Fitting a nanobody to Pseudomonas acyl carrier protein

How does a protein grip a surface where carboxylates lie right beside greasy side chains? Covering the hydrophobic groups is useful, but stripping water from the neighboring acids is costly unless they receive polar partners. That was the problem posed by this site on a Pseudomonas acyl carrier protein. All structures and outcomes here were computer predictions of binding, and none was measured.

The target sequence: MLLVGFSVRFETEGKVIELLSDYFSMDYGVIVLGSSLVEDLYVDSIELLEIVMMLNDAFGIVLPEREVANLRVVDDICCLVWAEQSLIDN

The starting nanobody, the binder: EVQLVESGGGLVQPGGSLRLSCTASGMISGKYLMGWYRQAPGNQRELAATISSHGYTLYADSVKGRFTISRDKNTVYLQMNSLKPEDTAVYYCHLLAIIRPGTTPDYWGQGTQVTVSS

Here is the predicted structure of the unmutated complex.
């Protein structure tokens, strides 16, 4: 059903933002879907890998390394997590 | 400048246990991934387990539930339980760390042999 798909998407976005906010020690609302990983959050290569490991564990997924290399903004992370989560069909 | 000192390999019977350790000499940043890759004869080197400086872990599917990676300061430990003959390999300590902005060099230990044989 279309409503089920929208519900899972919003839950995924909310959880991703919550996890990132905790990772960077930022209050909720500071990180938004448009936040740039490099220019706004200053993510370095180790942090990116840690964030991927955190997301894999939290969602029970494995984010593809080639797609991780293309992440630029927070929304890219949400889309990738949602796509991988949909394949597992929690 | 960074050196990895490994220990703990050896010969063990199936079902046995071994504990590997690896210490990184020299200080880098507080952000790193450190862990173990393994290479059996005729195969490519593959990840076994890794842990980040913040405690996030990643395990190969083939070792989940049997291997546990942990860390204490600059030392990582790999507890290997319920060992199987297919775990036989040279285990290499691996460190991925930021030394300078814009670079993320990796470092490798010399490797330690783990042999699981009856």
């Amino acid at each position: 059903m279309l409503l089920v798909g929208f519900s899972v998407r919003f839950e995924t976005e909310g959880k991703v933002i919550e996890l990132l906010s905790d990772y960077f020690s930022m209050d909720y609302g500071v990180i938004v879907l448009g936040s740039s990983l490099v220019e706004d959050l200053y993510v370095d290569s180790i942090e990116l890998l840690e964030i991927v490991m955190m997301l894999n564990d939290a969602f029970g997924i494995v984010l593809p390394e080639r797609e991780v290399a293309n992440l630029r903004v927070v929304d890219d992370i949400c889309c990738l997590v949602w796509a991988e989560q949909s394949l597992i069909d929690n | 400048e960074v050196q990895l000192v490994e220990s703990g390999g050896g010969l063990v019977q199936p079902g046995g246990s071994l504990r590997l350790s690896c210490t990184a000499s020299g200080m880098i940043s507080g952000k790193y991934l450190m862990g173990w890759y393994r290479q059996a004869p005729g195969n490519q080197r593959e990840l076994a387990a890794t842990i980040s400086s913040h405690g996030y872990t990643l395990y190969a599917d083939s070792v989940k539930g049997r291997f546990t990676i942990s860390r204490d300061k600059n030392t990582v430990y790999l507890q290997m339980n319920s060992l199987k003959p297919e775990d036989t390999a040279v285990y290499y300590c691996h460190l991925l760390a930021i030394i300078r902005p814009g670079t993320t060099p990796d470092y490798w230990g010399q490797g330690t042999q783990v042999t699981v044989s009856s």

Residues were numbered sequentially along each chain, without an antibody numbering scheme.

In the starting model, the binder's Lys31 in CDR1 formed salt bridges with target Asp44 and Glu47, while its Ser52 and His54 in CDR2 hydrogen-bonded to target Glu50. Around them, binder Leu33, Tyr56, Leu58 and CDR3 covered a largely helical patch including target Ile46, Leu49, Met53 and Met54. Each variant was made from the best design so far and compared with it.

The first swap, p.Ser52Asn in CDR2, ranked lower. Serine had nestled against target Glu50 and hydrogen-bonded to it. Asparagine can also donate hydrogen bonds, but the model could not place this variant reliably, perhaps because the amide needed more room.

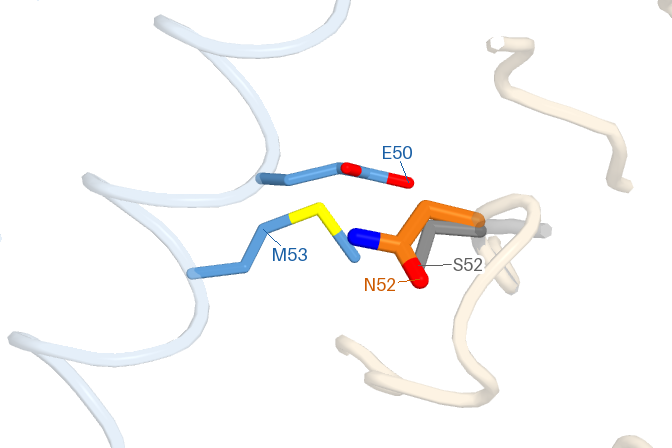
The p.Ser52Asn swap, overlaid on the earlier pose near target Glu50 and Met53, with the old side chain gray, the new one orange and target residues blue. Each close-up shows one of several predicted models, with close polar atoms joined by dashes; the text follows the consensus of the predictions, so the two can differ.

Further along CDR2, p.Leu58Ile was disfavored by the calculation. Leucine had rested on target Met53, and its isomer left the binding mode uncertain. Branching closer to the backbone may have fitted poorly here.

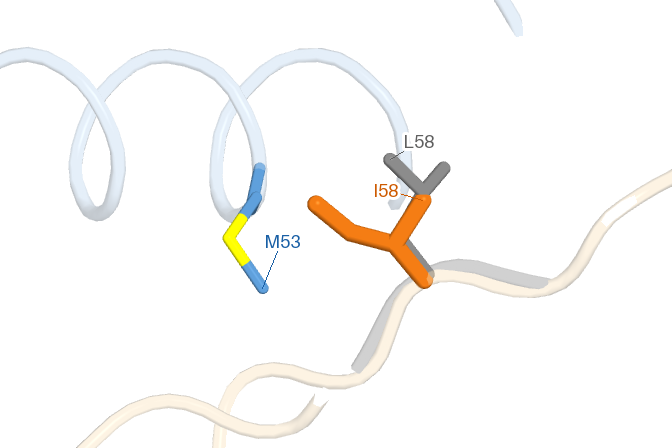
The p.Leu58Ile swap beside target Met53, overlaid on the earlier pose.

The swap p.Ser52Arg ranked lower. A positive charge might seem a natural partner for target Glu50, yet no dependable pose replaced the one held by serine. With both larger residues faring poorly, space probably mattered more than charge.

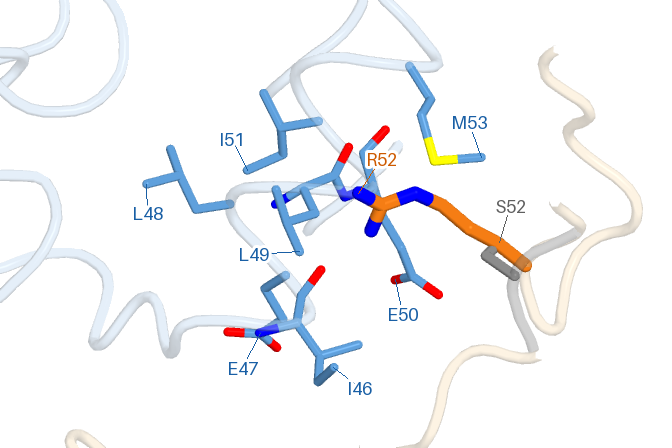
The p.Ser52Arg swap on the earlier pose, near target Ile46, Glu47, Leu49, Glu50 and Met53.

Two positions away, p.His54Arg was favored and became the best design so far. Histidine's hydrogen bond to target Glu50 disappeared, but arginine lay against both Glu50 and target Tyr23. Its longer reach and positive charge plausibly suited this acidic, aromatic corner.

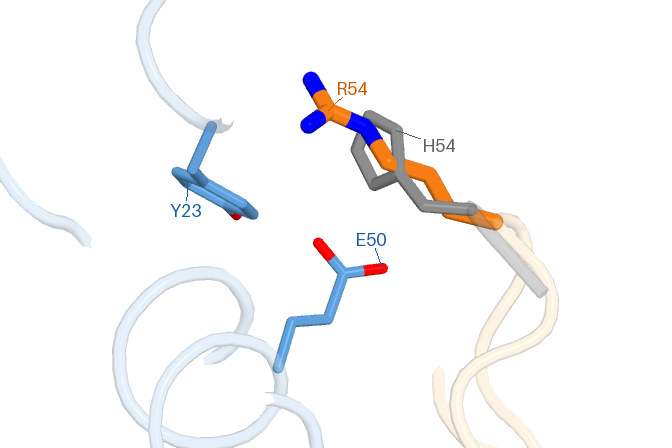
The p.His54Arg swap with target Tyr23 and Glu50.

Combining p.Lys31Arg with p.Arg54His ranked far lower. Lys31 had paired with target Asp44 and Glu47, and Arg54 had reached Tyr23; now no clear pose emerged. Since this variant differed from the start only at position 31, arginine's broader tip may have fitted badly between those acids.

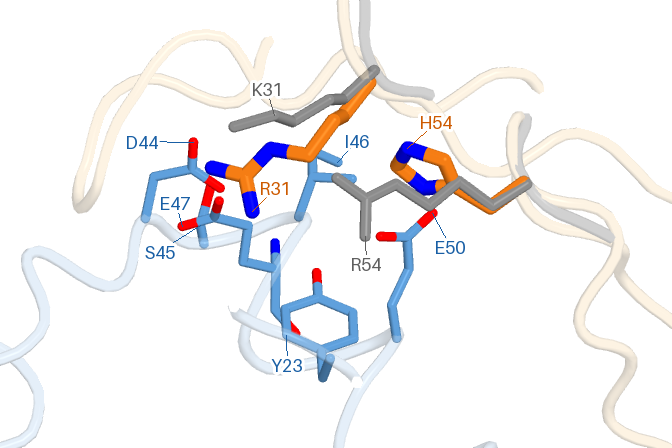
The p.Lys31Arg and p.Arg54His swaps on the earlier pose, near target Tyr23, Asp44, Glu47 and Glu50.

The pair p.Tyr32Arg and p.Tyr56Asp was strongly disfavored, and its placement was uncertain. In CDR1, Tyr32 had only grazed target Ile46, whereas the Tyr56 ring in CDR2 had spanned target Tyr23, Glu50, Met53 and Met54. Trading that ring for an acid near Glu50 was a likely liability, although the swaps were not separated.

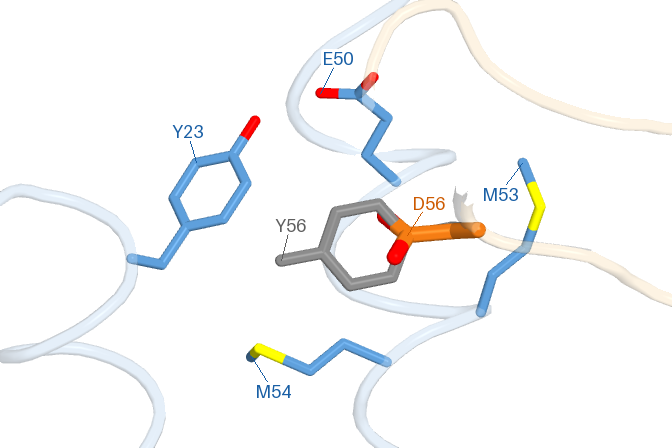
The p.Tyr56Asp swap on the earlier pose, with target Tyr23, Glu50, Met53 and Met54.

Next, p.Leu58Tyr ranked higher and was kept. Both residues lay against target Met53, so the contacts alone did not explain the gain. An aromatic face may have suited methionine's polarizable sulfur.

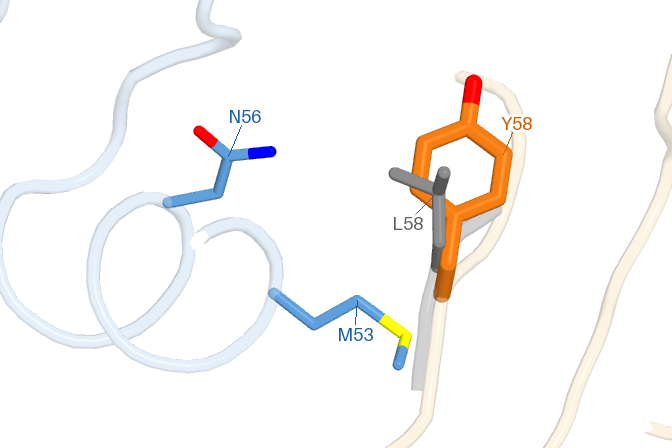
The p.Leu58Tyr swap with target Met53 and Asn56.

In CDR3, p.Ile98Leu, p.Arg100Glu, p.Pro101Arg and p.Gly102Asn were together favored, and all were carried forward. Leu98 preserved the packing on target Asp44 and Ile46, Glu100 stayed clear of the target, and Asn102 brushed its Ser45. Where proline had made no lasting contact, Arg101 lay against target Tyr42 and Asp44, hydrogen-bonded to the Val38 backbone, and made a backbone-to-backbone hydrogen bond with Ser45. Binder Thr104 lost its own bond to Ser45. The new reach into the target's loop was a plausible benefit, but the credit belonged to the group.

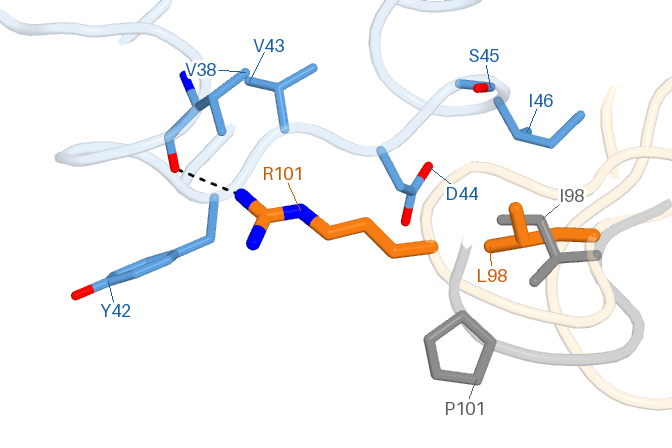
The p.Ile98Leu and p.Pro101Arg swaps with target Val38 and Tyr42 through Ile46.

Back in CDR1, p.Lys31Asn ranked far lower. Asparagine still touched target Ile46, but the salt bridges to Asp44 and Glu47 were gone. A short, neutral amide apparently could not stand in for lysine.

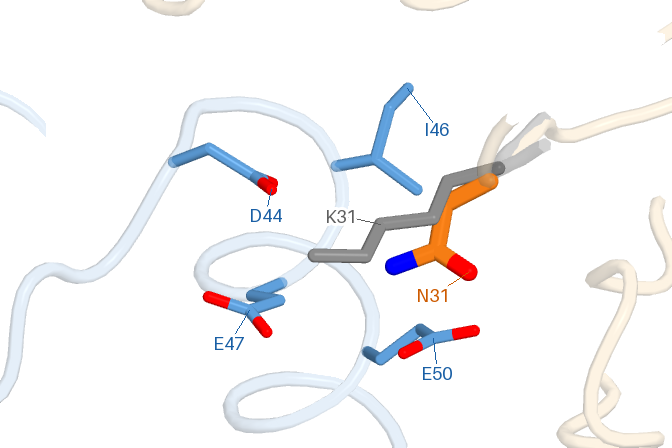
The p.Lys31Asn swap with target Asp44, Ile46, Glu47 and Glu50.

The calculation strongly disfavored p.Ser53Arg in CDR2. Old and new residues alike only skimmed target Glu50. Binder Arg54 gained a backbone hydrogen bond with Glu50, while binder Tyr56 lost contact with target Tyr23. The loop may have shifted, though these small changes hardly explained so large a drop.

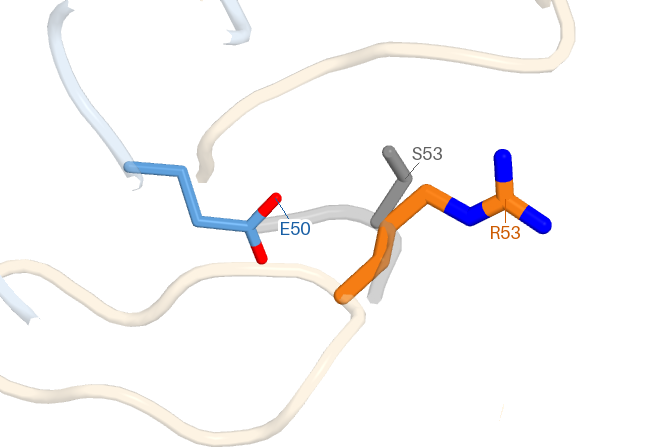
The p.Ser53Arg swap beside target Glu50.

A variant carrying p.Leu33Phe, p.Ser52Arg, p.Arg54Asn and p.Thr57Ile ranked far lower. It altered the binder's cover for target Leu49 and Met53, two partners of Glu50, and a peripheral threonine, and the model settled on no convincing arrangement. Arg52 had already been disfavored alone, but the other swaps' shares remained unknown.

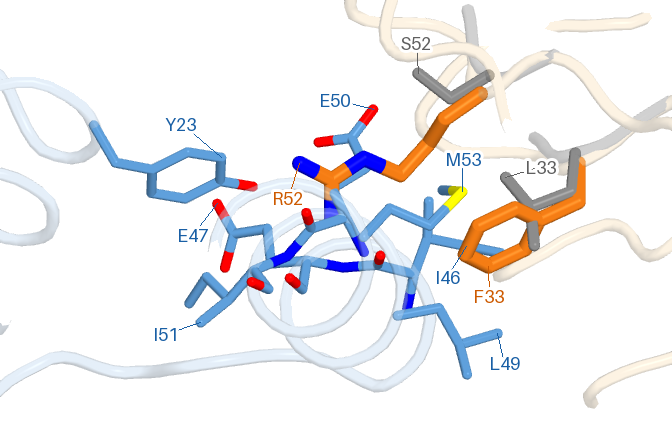
The p.Ser52Arg and p.Leu33Phe swaps on the earlier pose, near target Ile46, Leu49, Glu50 and Met53.

The CDR3 pair p.Ala97Glu and p.Pro105Ala ranked higher and joined the best design so far. Neither position held the target before or after. Binder Arg101 gained a further backbone hydrogen bond with target Ser45, while binder Lys31 and Thr104 lost packing on target Glu47 and Ile46, respectively. The benefit was presumably indirect, perhaps through loop shape.

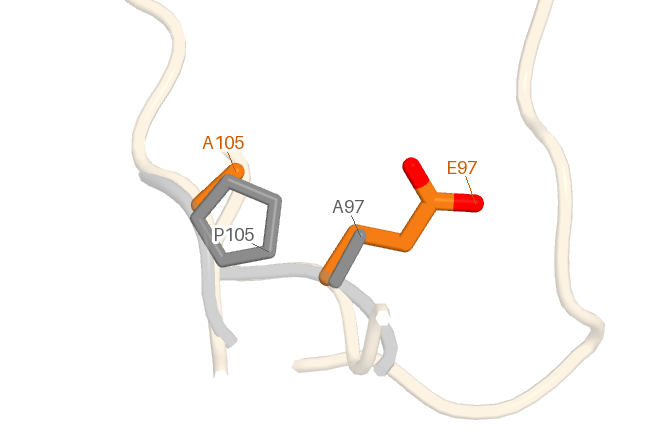
The p.Ala97Glu and p.Pro105Ala swaps, with no target residue near enough to draw.

Together, p.Tyr56Arg, p.Thr57Ile, p.Tyr58Glu and p.Leu96Thr were heavily disfavored. Arg56 kept target Tyr23 and Glu50 but let go of Met53 and Met54, and Thr96 in CDR3 scarcely reached Ile46, which leucine had covered. Ile57 remained marginal, and binder Arg54 lost its packing. Glu58 lay on target Met53, which Tyr58 had by then only grazed, and hydrogen-bonded to target Asn56; binder Thr50 also met Met53. These gains seemingly could not repay the lost packing.

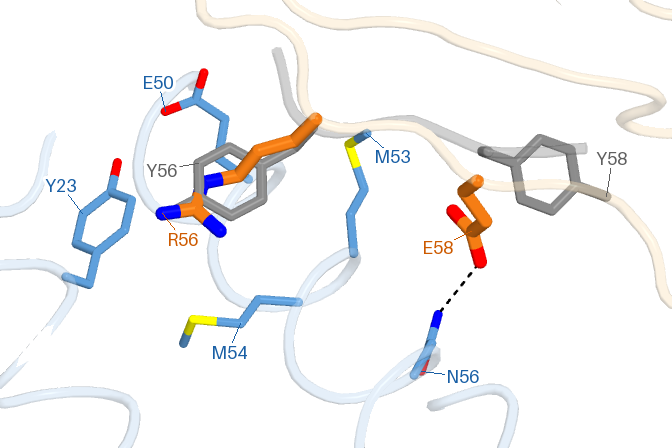
The p.Tyr56Arg and p.Tyr58Glu swaps with target Tyr23, Glu50, Met53, Met54 and Asn56.

On its own, p.Leu33Ser in CDR1 ranked far lower. Leucine had covered target Leu49 and Met53, and with serine the pose became unreliable. A small hydroxyl probably left that greasy patch unfilled.

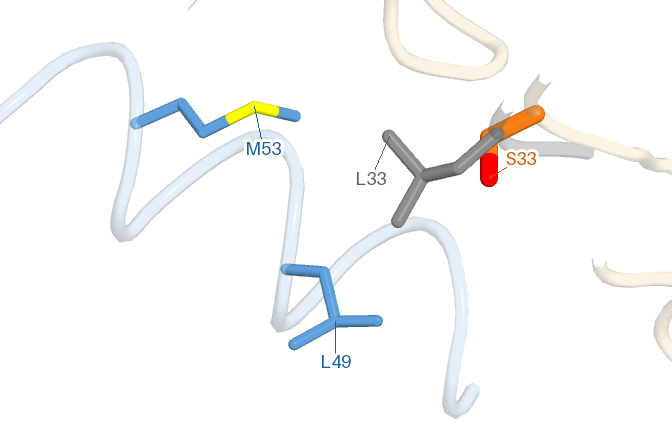
The p.Leu33Ser swap on the earlier pose, with target Leu49 and Met53.

The reversion p.Arg54His, this time alone, was disfavored. Histidine recovered its hydrogen bond to target Glu50 but gave up Tyr23, again suggesting that arginine's reach was worth more than that bond.

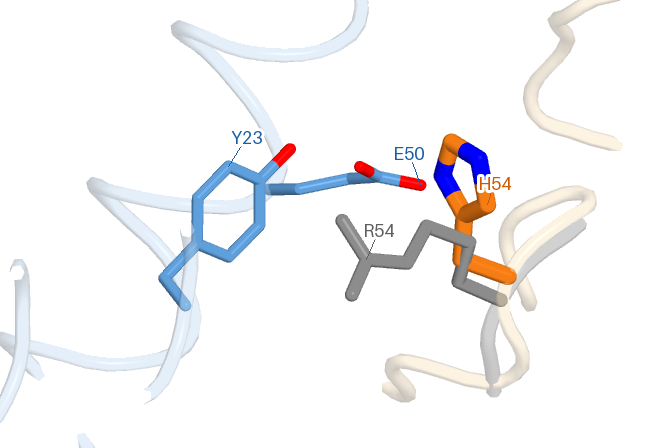
The p.Arg54His swap with target Tyr23 and Glu50.

In CDR3, p.Thr103Ile ranked about level and was not kept. Either residue merely brushed target Ser45, so the added hydrophobic surface probably had little to cover. Binder Tyr58 regained packing on target Met53, without evident benefit.

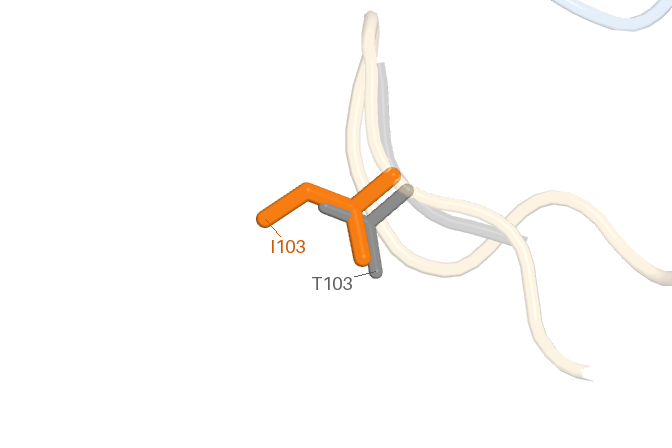
The p.Thr103Ile swap, with no target residue within drawing range.

The swap p.Tyr32Ser left the ranking essentially unchanged and was also set aside. Both side chains made only glancing contact with target Ile46, suggesting that the ring was dispensable. Binder Arg54 gained a salt bridge with target Glu50, and binder Tyr58 settled on Met53, but added contacts did not translate into a higher rank.

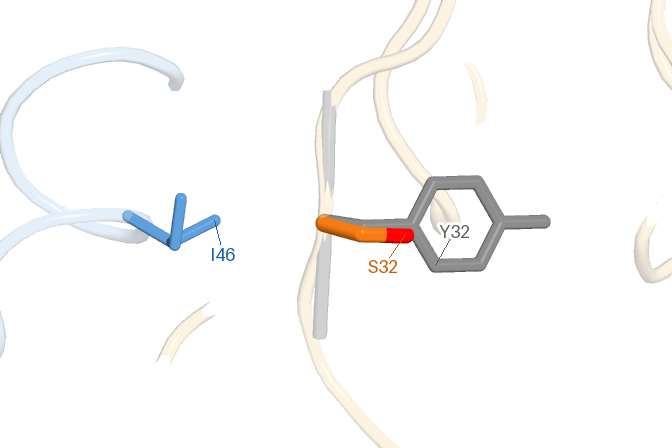
The p.Tyr32Ser swap beside target Ile46.

The overall best design thus carried p.His54Arg, p.Leu58Tyr, p.Ala97Glu, p.Ile98Leu, p.Arg100Glu, p.Pro101Arg, p.Gly102Asn and p.Pro105Ala. It ranked far above the start in predicted binding, with a moderately confident interface.

Its sequence: EVQLVESGGGLVQPGGSLRLSCTASGMISGKYLMGWYRQAPGNQRELAATISSRGYTYYADSVKGRFTISRDKNTVYLQMNSLKPEDTAVYYCHLLELIERNTTADYWGQGTQVTVSS

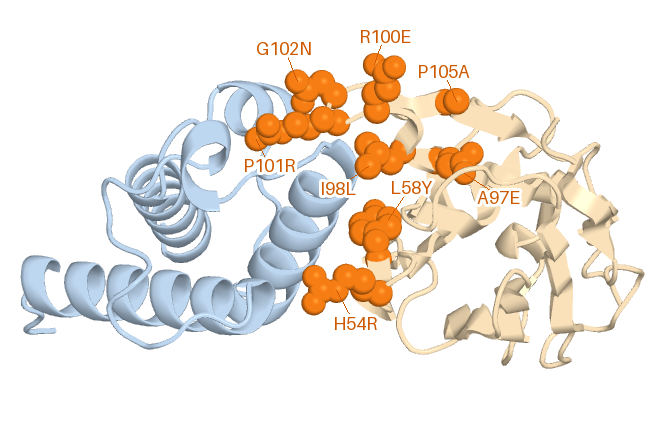
The final complex, with the target pale blue, the binder pale orange and side chains differing from the start as orange spheres.

So what did this target want? For its acids, the predictions favored precisely placed binder partners: lysine at 31 for Asp44 and Glu47, a small serine at 52 for Glu50, and arginine at 54 reaching across Glu50 to Tyr23. For its hydrophobic patch, the favored design offered leucine at 33 over Leu49 and Met53, tyrosine at 56 across the methionines, and leucines at 96 and 98 on Ile46. Tyrosine was preferred at 58, despite a variable contact, and arginine at 101 engaged the target's loop and Ser45 as part of a favored set of swaps.

The predictions argued against enlarging binder Ser52, putting isoleucine at 58, replacing Lys31 with asparagine or even arginine, and trading hydrophobic cover for polar groups. Above all, an acidic target did not reward positive charge everywhere: arginine was favored at 54, yet disfavored at 52 and 53.